User: The target is mannose-6-phosphate isomerase from Acaryochloris.

Target sequence: MSNFPMSAHPTPIRKNAHLEQQPWGTLTILDTGPSYQIKRLEVNPGQSLGRQLHQHLNIHWIVVAGLAKVTDNTKKMLLGADQSWYVPRQTCHCLENPGRFPLTLMAVEHCVFLGEGDSLQGSVGYLCSA

Starting minibinder: SMSLKELIRLFNRKRRQAIRVEQKLIEAINNDDGSKESKKRMKKLLKEIKKLRNQLYKILKKIKPFGGEAYKQYKYLYLMTEEAIEILEDYV

Predicted complex (target, then binder):
Amino acid sequence: MSNFPMSAHPTPIRKNAHLEQQPWGTLTILDTGPSYQIKRLEVNPGQSLGRQLHQHLNIHWIVVAGLAKVTDNTKKMLLGADQSWYVPRQTCHCLENPGRFPLTLMAVEHCVFLGEGDSLQGSVGYLCSA
Amino acid sequence: SMSLKELIRLFNRKRRQAIRVEQKLIEAINNDDGSKESKKRMKKLLKEIKKLRNQLYKILKKIKPFGGEAYKQYKYLYLMTEEAIEILEDYV
Repeated sequence: MSNFPMSAHPTPIRKNAHLEQQPWGTLTILDTGPSYQIKRLEVNPGQSLGRQLHQHLNIHWIVVAGLAKVTDNTKKMLLGADQSWYVPRQTCHCLENPGRFPLTLMAVEHCVFLGEGDSLQGSVGYLCSA
Repeated sequence: SMSLKELIRLFNRKRRQAIRVEQKLIEAINNDDGSKESKKRMKKLLKEIKKLRNQLYKILKKIKPFGGEAYKQYKYLYLMTEEAIEILEDYV
């Protein structure tokens, strides 16, 4: 195997996306590193992710299509296309699709649990979710 | 008469305008302090979106004879605009 071993890898047939079915819709993992994950969420009409609380995740949400109704601790907001929402760790939050069309979001999750030594022990997986 | 490509370009331009007004209305709703000025701005923005929605409908009617996936796709986008108005109206 060369140092540049498959420099012409057929990229289109090797998808790293991992789709998971959820009661509210679908979640697709698009990219994973030791301290982050990038996801695409499709939230079915009228559905909600429910109340969420993450001890170690900071999350950046971006609405791609549709309208989101979001709540964190004390604030209720609406988000439309191209609008974003930052949820720091240890923040109780809820996201809902109030519409009759699919709601598409992108999420960039950054894991802050990562200890300096533990993350460097050869782990290549996403540390916050196993 | 306009070609399908020209109609699509026009639709996309008007849709982009509608999305920009929608974003402003969402910001106004999120920052509403209950004042008369806030409510007046929200009503003005809602009226503007409705005008753009009506323009989108006129373009969609011109796309309709071409049928197929183009009509289906642009009808879907039009209906999303209509739904956004329907939802946001409840906050105005």

All structures and binding outcomes here are computed predictions, not measurements.

The first design is L79T+I87M, in binder helix 3. L79 rests against target F101, and I87 against target L67 and P98. Is this variant a stronger binder?

Expert: No, it is predicted to be much weaker. T79 loses hold of the target, while M87 shifts onto target G66, L67, G99 and F101. Binder I26, I29 and M80 also lose contacts, suggesting a wider disturbance of the hydrophobic packing.

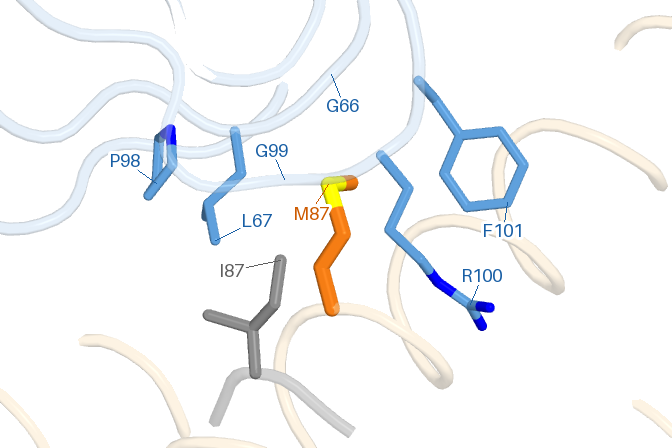
I87M beside target L67, P98 and F101, with the old side chain gray, the new one orange and target residues blue. The close-ups each come from a single predicted structure, whose polar contacts are dashed; some don't hold up in repeat predictions, and the text doesn't count them.

User: In helix 3, E86 forms a salt bridge with target R100, and Y91 lies against target L78. Tell me whether E86H+Y91F gains or loses affinity.

Expert: It loses predicted affinity. F91 still meets target L78, but H86 only grazes R100, and binder Y76 leaves target F101. The lost charge pair or looser packing may contribute, though neither mutation is tested alone.

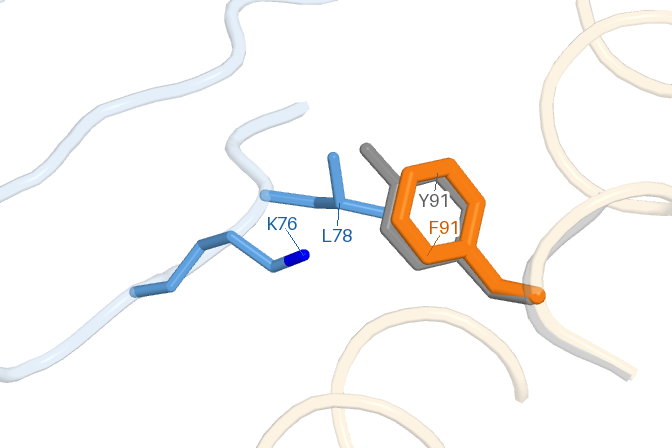
Y91F near target K76 and L78, with the old binder overlaid on the new pose.

User: M80P+E86L replaces that same glutamate and a helix 3 methionine touching target A65 and F101. Does the binder attach better than before?

Expert: No, it is expected to attach far less well. P80 makes no lasting contact, L86 hardly reaches target R100, and binder E83 loses its salt bridge too. Proline lacks the backbone NH that a helix needs, so it may distort this stretch.

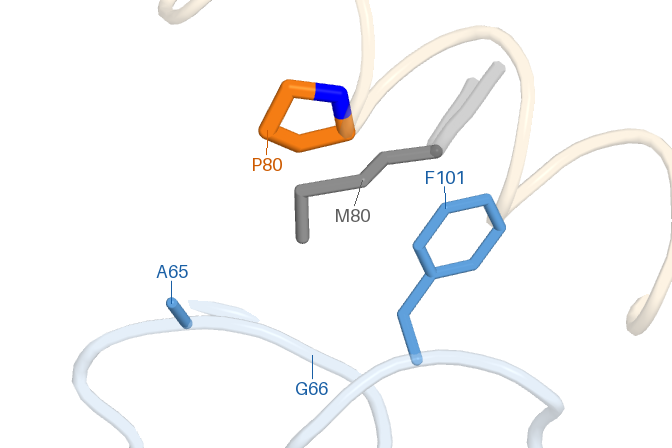
M80P with target A65, G66 and F101.

User: Binder Q17 in helix 1 and R53 in helix 2 have no stable target contact. Is Q17E+R53K worse at binding than the parent sequence?

Expert: No, they are predicted to be comparable, and the parent sequence stays. Neither new residue engages the target, which probably explains the tolerance. Binder I29 loses contact with target L78 at no evident cost.

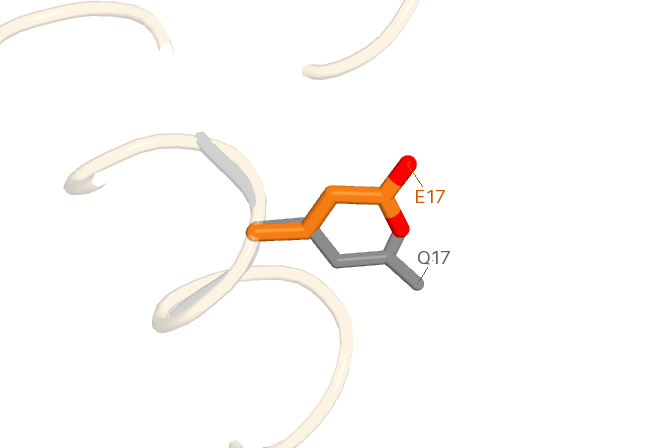
Q17E, with the old binder overlaid on the new pose and no target residue close enough to draw.

User: N30 in helix 1 touches target M77 and hydrogen-bonds to the L78 backbone, while binder M80 meets target A65 and F101. True or false: N30Y+M80I binds less tightly than the parent sequence.

Expert: True, modelled binding is far weaker. The variant cannot be placed reliably, so its contacts are unknown. Tyrosine may be too bulky to replace asparagine's backbone bond, but M80I could also be responsible.

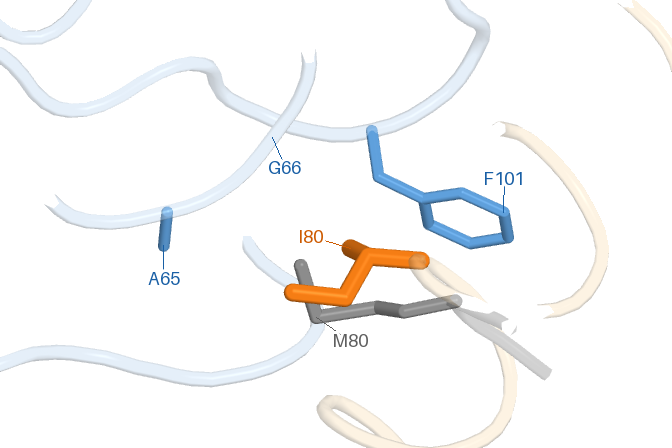
M80I with target A65, G66 and F101.

User: Binder L79 touches target F101. E83, also in helix 3, lies along target G99, R100 and F101, holding R100 by a salt bridge and a hydrogen bond to its backbone. Is L79W+E83M a stronger binder?

Expert: No, it is predicted to be much weaker. M83 still touches target R100 and F101 but makes neither polar bond, and binder W79 and Y76 fail to hold F101. Nonpolar contact seems a poor substitute for the carboxylate, although the tryptophan may share the blame.

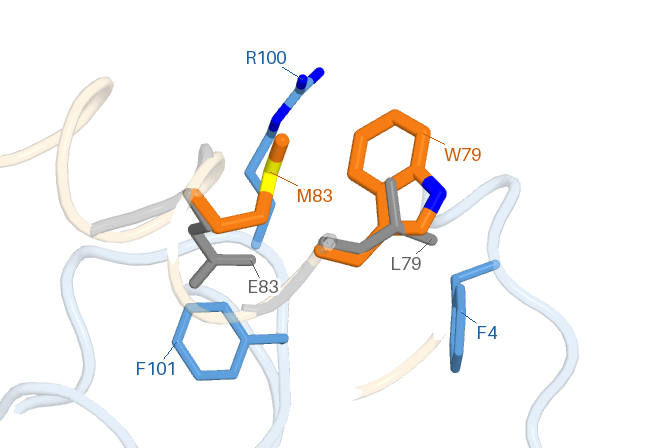
L79W+E83M near target F4, R100 and F101, with the old binder overlaid on the new pose.

User: E27I+E83R changes that same partner of target R100, plus a helix 1 glutamate that grazes target Q83. Does it gain or lose affinity?

Expert: It loses a great deal of computed affinity, and no dependable binding arrangement emerges. Repulsion between binder R83 and target R100 is a plausible cause, with the effect of I27 unresolved.

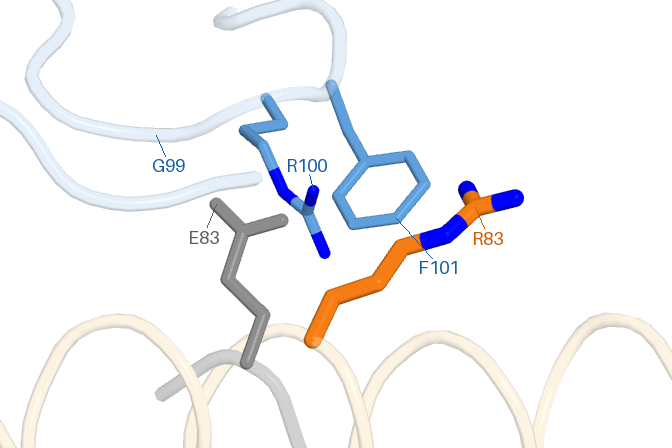
E83R with target G99, R100 and F101.

User: Binder P65 in helix 2 and Y74 in helix 3 make no lasting target contact. After P65K+Y74R, does the binder attach better?

Expert: No, it is predicted to attach about as before, so the mutations are not kept. Both new side chains stay off the target, where their positive charges apparently matter little.

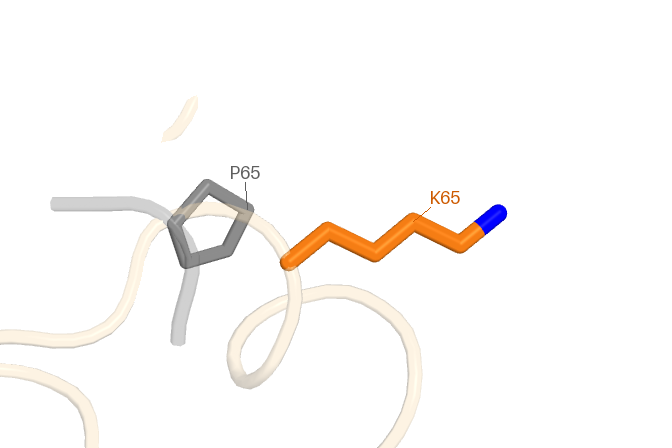
P65K, with no target residue close enough to draw.

User: Binder N30 holds target M77 and the L78 backbone, and binder L79 meets target F101. Is N30F+L79M worse at binding than the parent sequence?

Expert: Yes, far worse in the prediction, with no trustworthy pose to inspect. Phenylalanine's side chain cannot hydrogen-bond. Together with the N30Y design, this suggests that position 30 needs a small polar group, though both designs carry a second mutation.

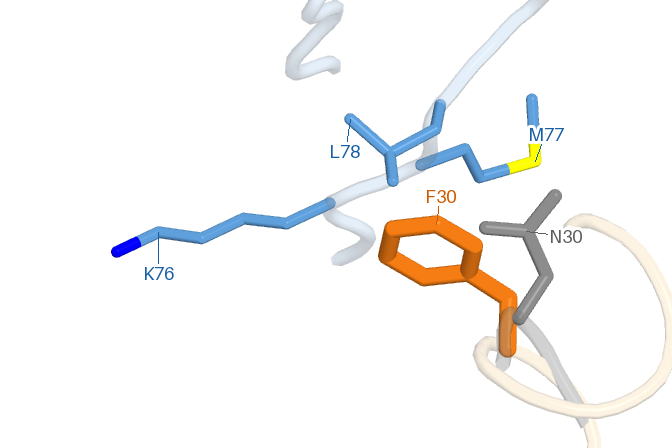
N30F near target K76, M77 and L78, with the variant overlaid on the earlier design's pose.

User: Binder E83 bonds to target R100, and binder I87 sits against target L67 and P98. True or false: E83D+I87Y binds less tightly than the parent sequence.

Expert: False; it is predicted to bind more tightly and becomes the parent sequence. The shorter D83 keeps both polar bonds to target R100, while Y87 reaches target L78 as well as L67 and P98. Binder A84 now meets target L67, although binder I26, I29 and L88 lose contacts. A compact acid and a broad ring may fit this surface better together.

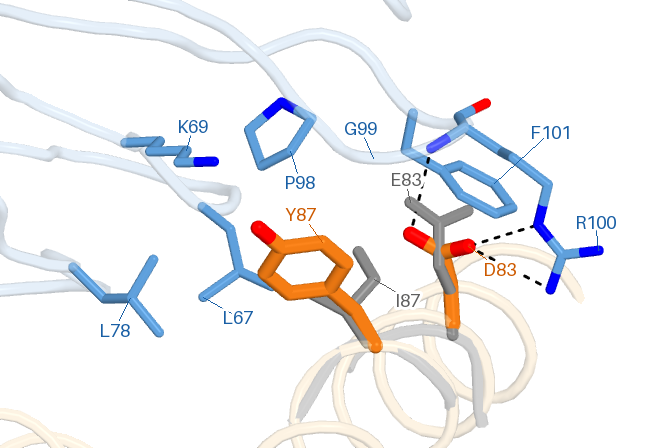
E83D+I87Y near target L67, L78, P98 and R100, with the old binder overlaid on the new pose.

User: E22 in helix 1 skims target L67, G80 and A81, while binder L79 leans on target F101. Is E22A+L79V a stronger binder?

Expert: No, it is predicted to be weaker. A22 has no stable contact, and V79 still touches target F101, so the contacts do not clearly explain the loss. Valine's shorter reach and lower preference for helices might contribute.

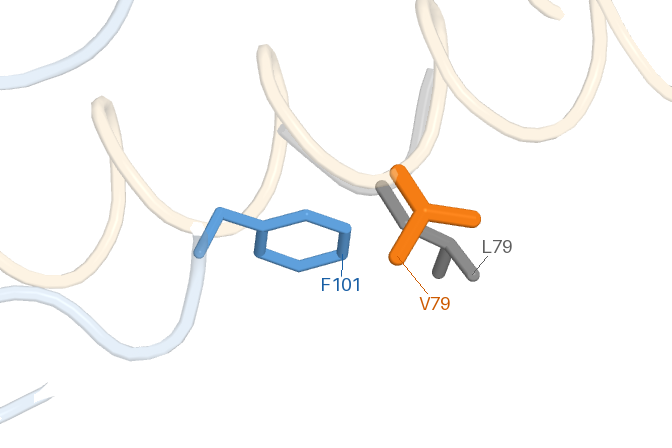
L79V beside target F101.

User: I19 in helix 1 lightly touches target A81, and Y76 in helix 3 rests on target F101. Tell me whether I19M+Y76A gains or loses affinity.

Expert: Its predicted affinity falls sharply. M19 still only brushes target A81, and A76 scarcely reaches F101. Binder D83 loses its salt bridge, and binder A84 leaves target L67. The tyrosine ring may therefore help seat the rest of helix 3.

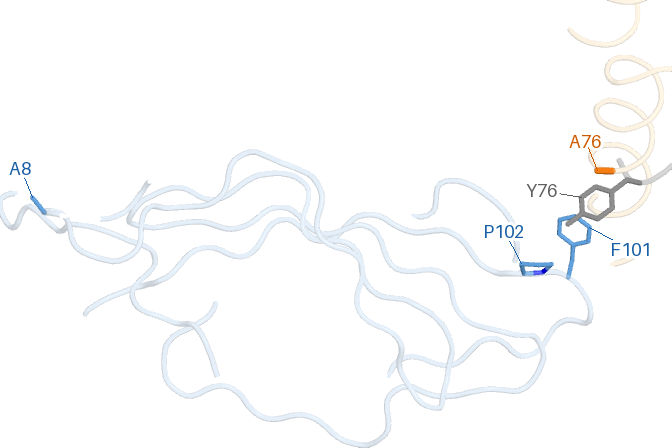
Y76A with target A8, F101 and P102.

User: Q23 in helix 1 hydrogen-bonds to the target A81 backbone, lies against target Q83 and bonds to it through its own backbone. D90 in helix 3 has no lasting contact. After Q23G+D90G, does the binder attach better?

Expert: Yes, it is predicted to attach better, and both mutations are carried forward. G23 only grazes target Q83 and G90 stays off the target, so the contacts do not explain the gain. Removing the glutamine might let helix 1 settle more comfortably, but that is speculation.

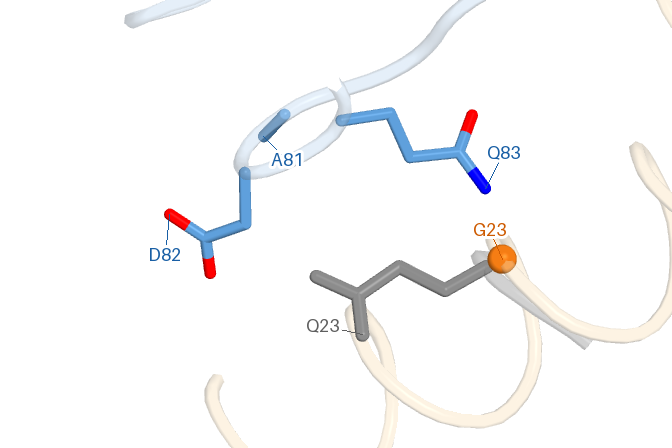
Q23G with target A81, D82 and Q83.

User: Binder E27 just reaches target Q83, and A84 in helix 3 touches target L67. Is E27N+A84I worse at binding than the parent sequence?

Expert: No, its computed binding is better, making it the new parent sequence. N27 hydrogen-bonds to target Q83, I84 fits against target G66, and binder L88 regains target L67. Both the new bond and extra nonpolar bulk beside a glycine could help, and their effects cannot be separated.

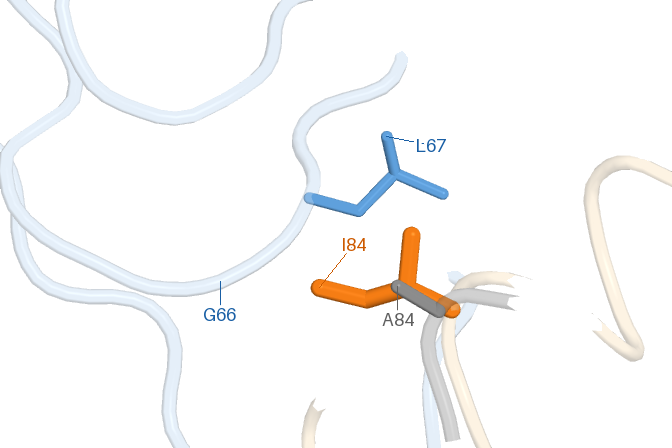
A84I with target G66 and L67.

User: Binder N30 bonds to the target L78 backbone, and binder D83 holds target R100 and touches F101. True or false: N30G+D83P binds less tightly than the parent sequence.

Expert: True, it is expected to bind far less tightly, and its placement is uncertain. Both side chains that bond to the target backbone here are gone, and glycine and proline may also destabilize their helices.

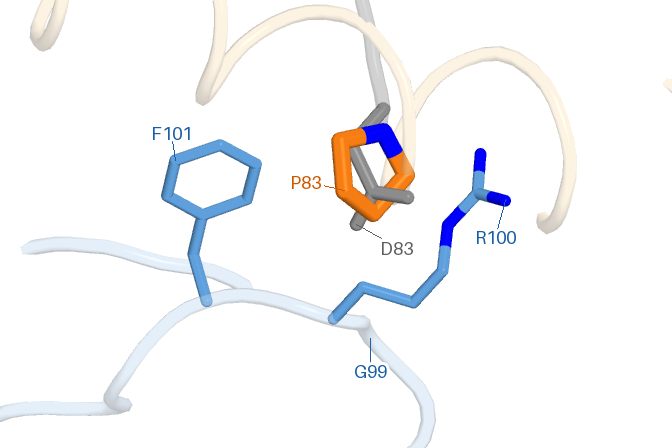
D83P near target G99, R100 and F101, with the variant overlaid on the earlier design's pose.

User: Binder E86 pairs with target R100, and binder Y87 covers target L67, L78 and P98. Is E86Q+Y87I a stronger binder?

Expert: No, it is predicted to bind about as well, so the parent sequence stays. Q86 barely reaches target R100, and I87 keeps only L67. Neither this salt bridge nor the ring seems essential here, which cautions against attributing the earlier losses to E86 alone or the earlier gain to Y87.

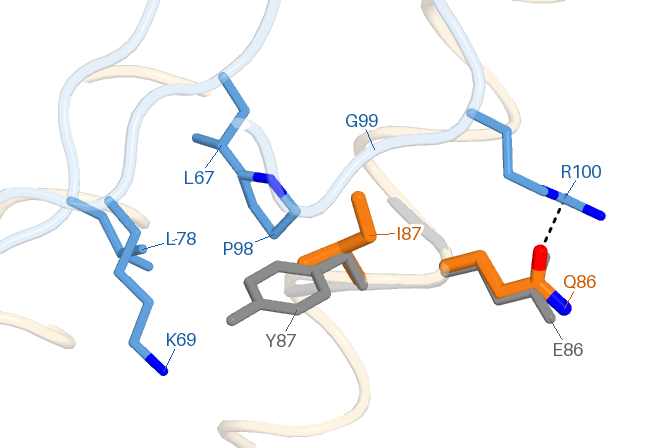
E86Q+Y87I with target L67, L78, P98 and R100.

User: Which design is best overall?

Expert: The one carrying Q23G+E27N+E83D+A84I+I87Y+D90G. It is predicted to bind far better than the start, with a confidently modelled interface.

Final sequence: SMSLKELIRLFNRKRRQAIRVEGKLINAINNDDGSKESKKRMKKLLKEIKKLRNQLYKILKKIKPFGGEAYKQYKYLYLMTEDIIEYLEGYV

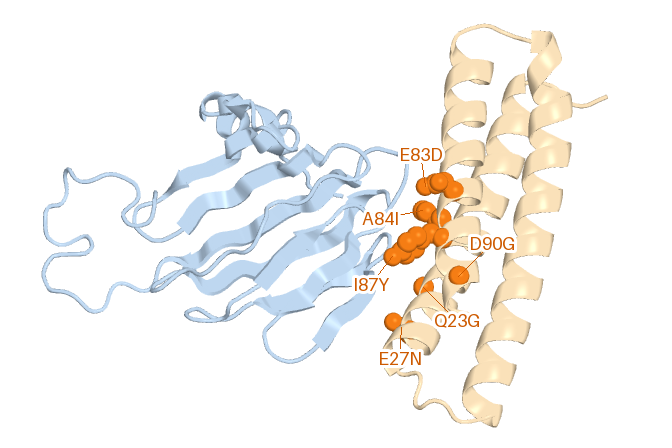
The whole final complex, with the target pale blue, the binder pale orange and side chains that differ from the start as orange spheres.

User: What does this target want from a binder?

Expert: The predictions favor two helices that combine nonpolar packing with well-placed polar bonds, although paired mutations leave individual roles inferred.

On helix 1, they favor asparagine at 30 for the target L78 backbone and at 27 for target Q83. Binder I19 covers target A81, and binder I26 covers target L78 and L79. Glycine suffices at 23, whose backbone bonds to target Q83 in the final complex.

On helix 3, they favor the large side chains of Y76, L79 and M80 around target F101, and an acid at 83, aspartate in the best design, for target R100. Binder I84, Y87, L88 and Y91 supply aliphatic and aromatic cover for target G66, L67, L78 and P98. Binder positions 86 and 87 have some latitude, accepting glutamine and isoleucine together.

The predictions argue against aromatics at binder position 30, removing or reversing the charge at 83, shrinking Y76, replacing binder L79 or M80, and putting proline into the binding stretch of helix 3.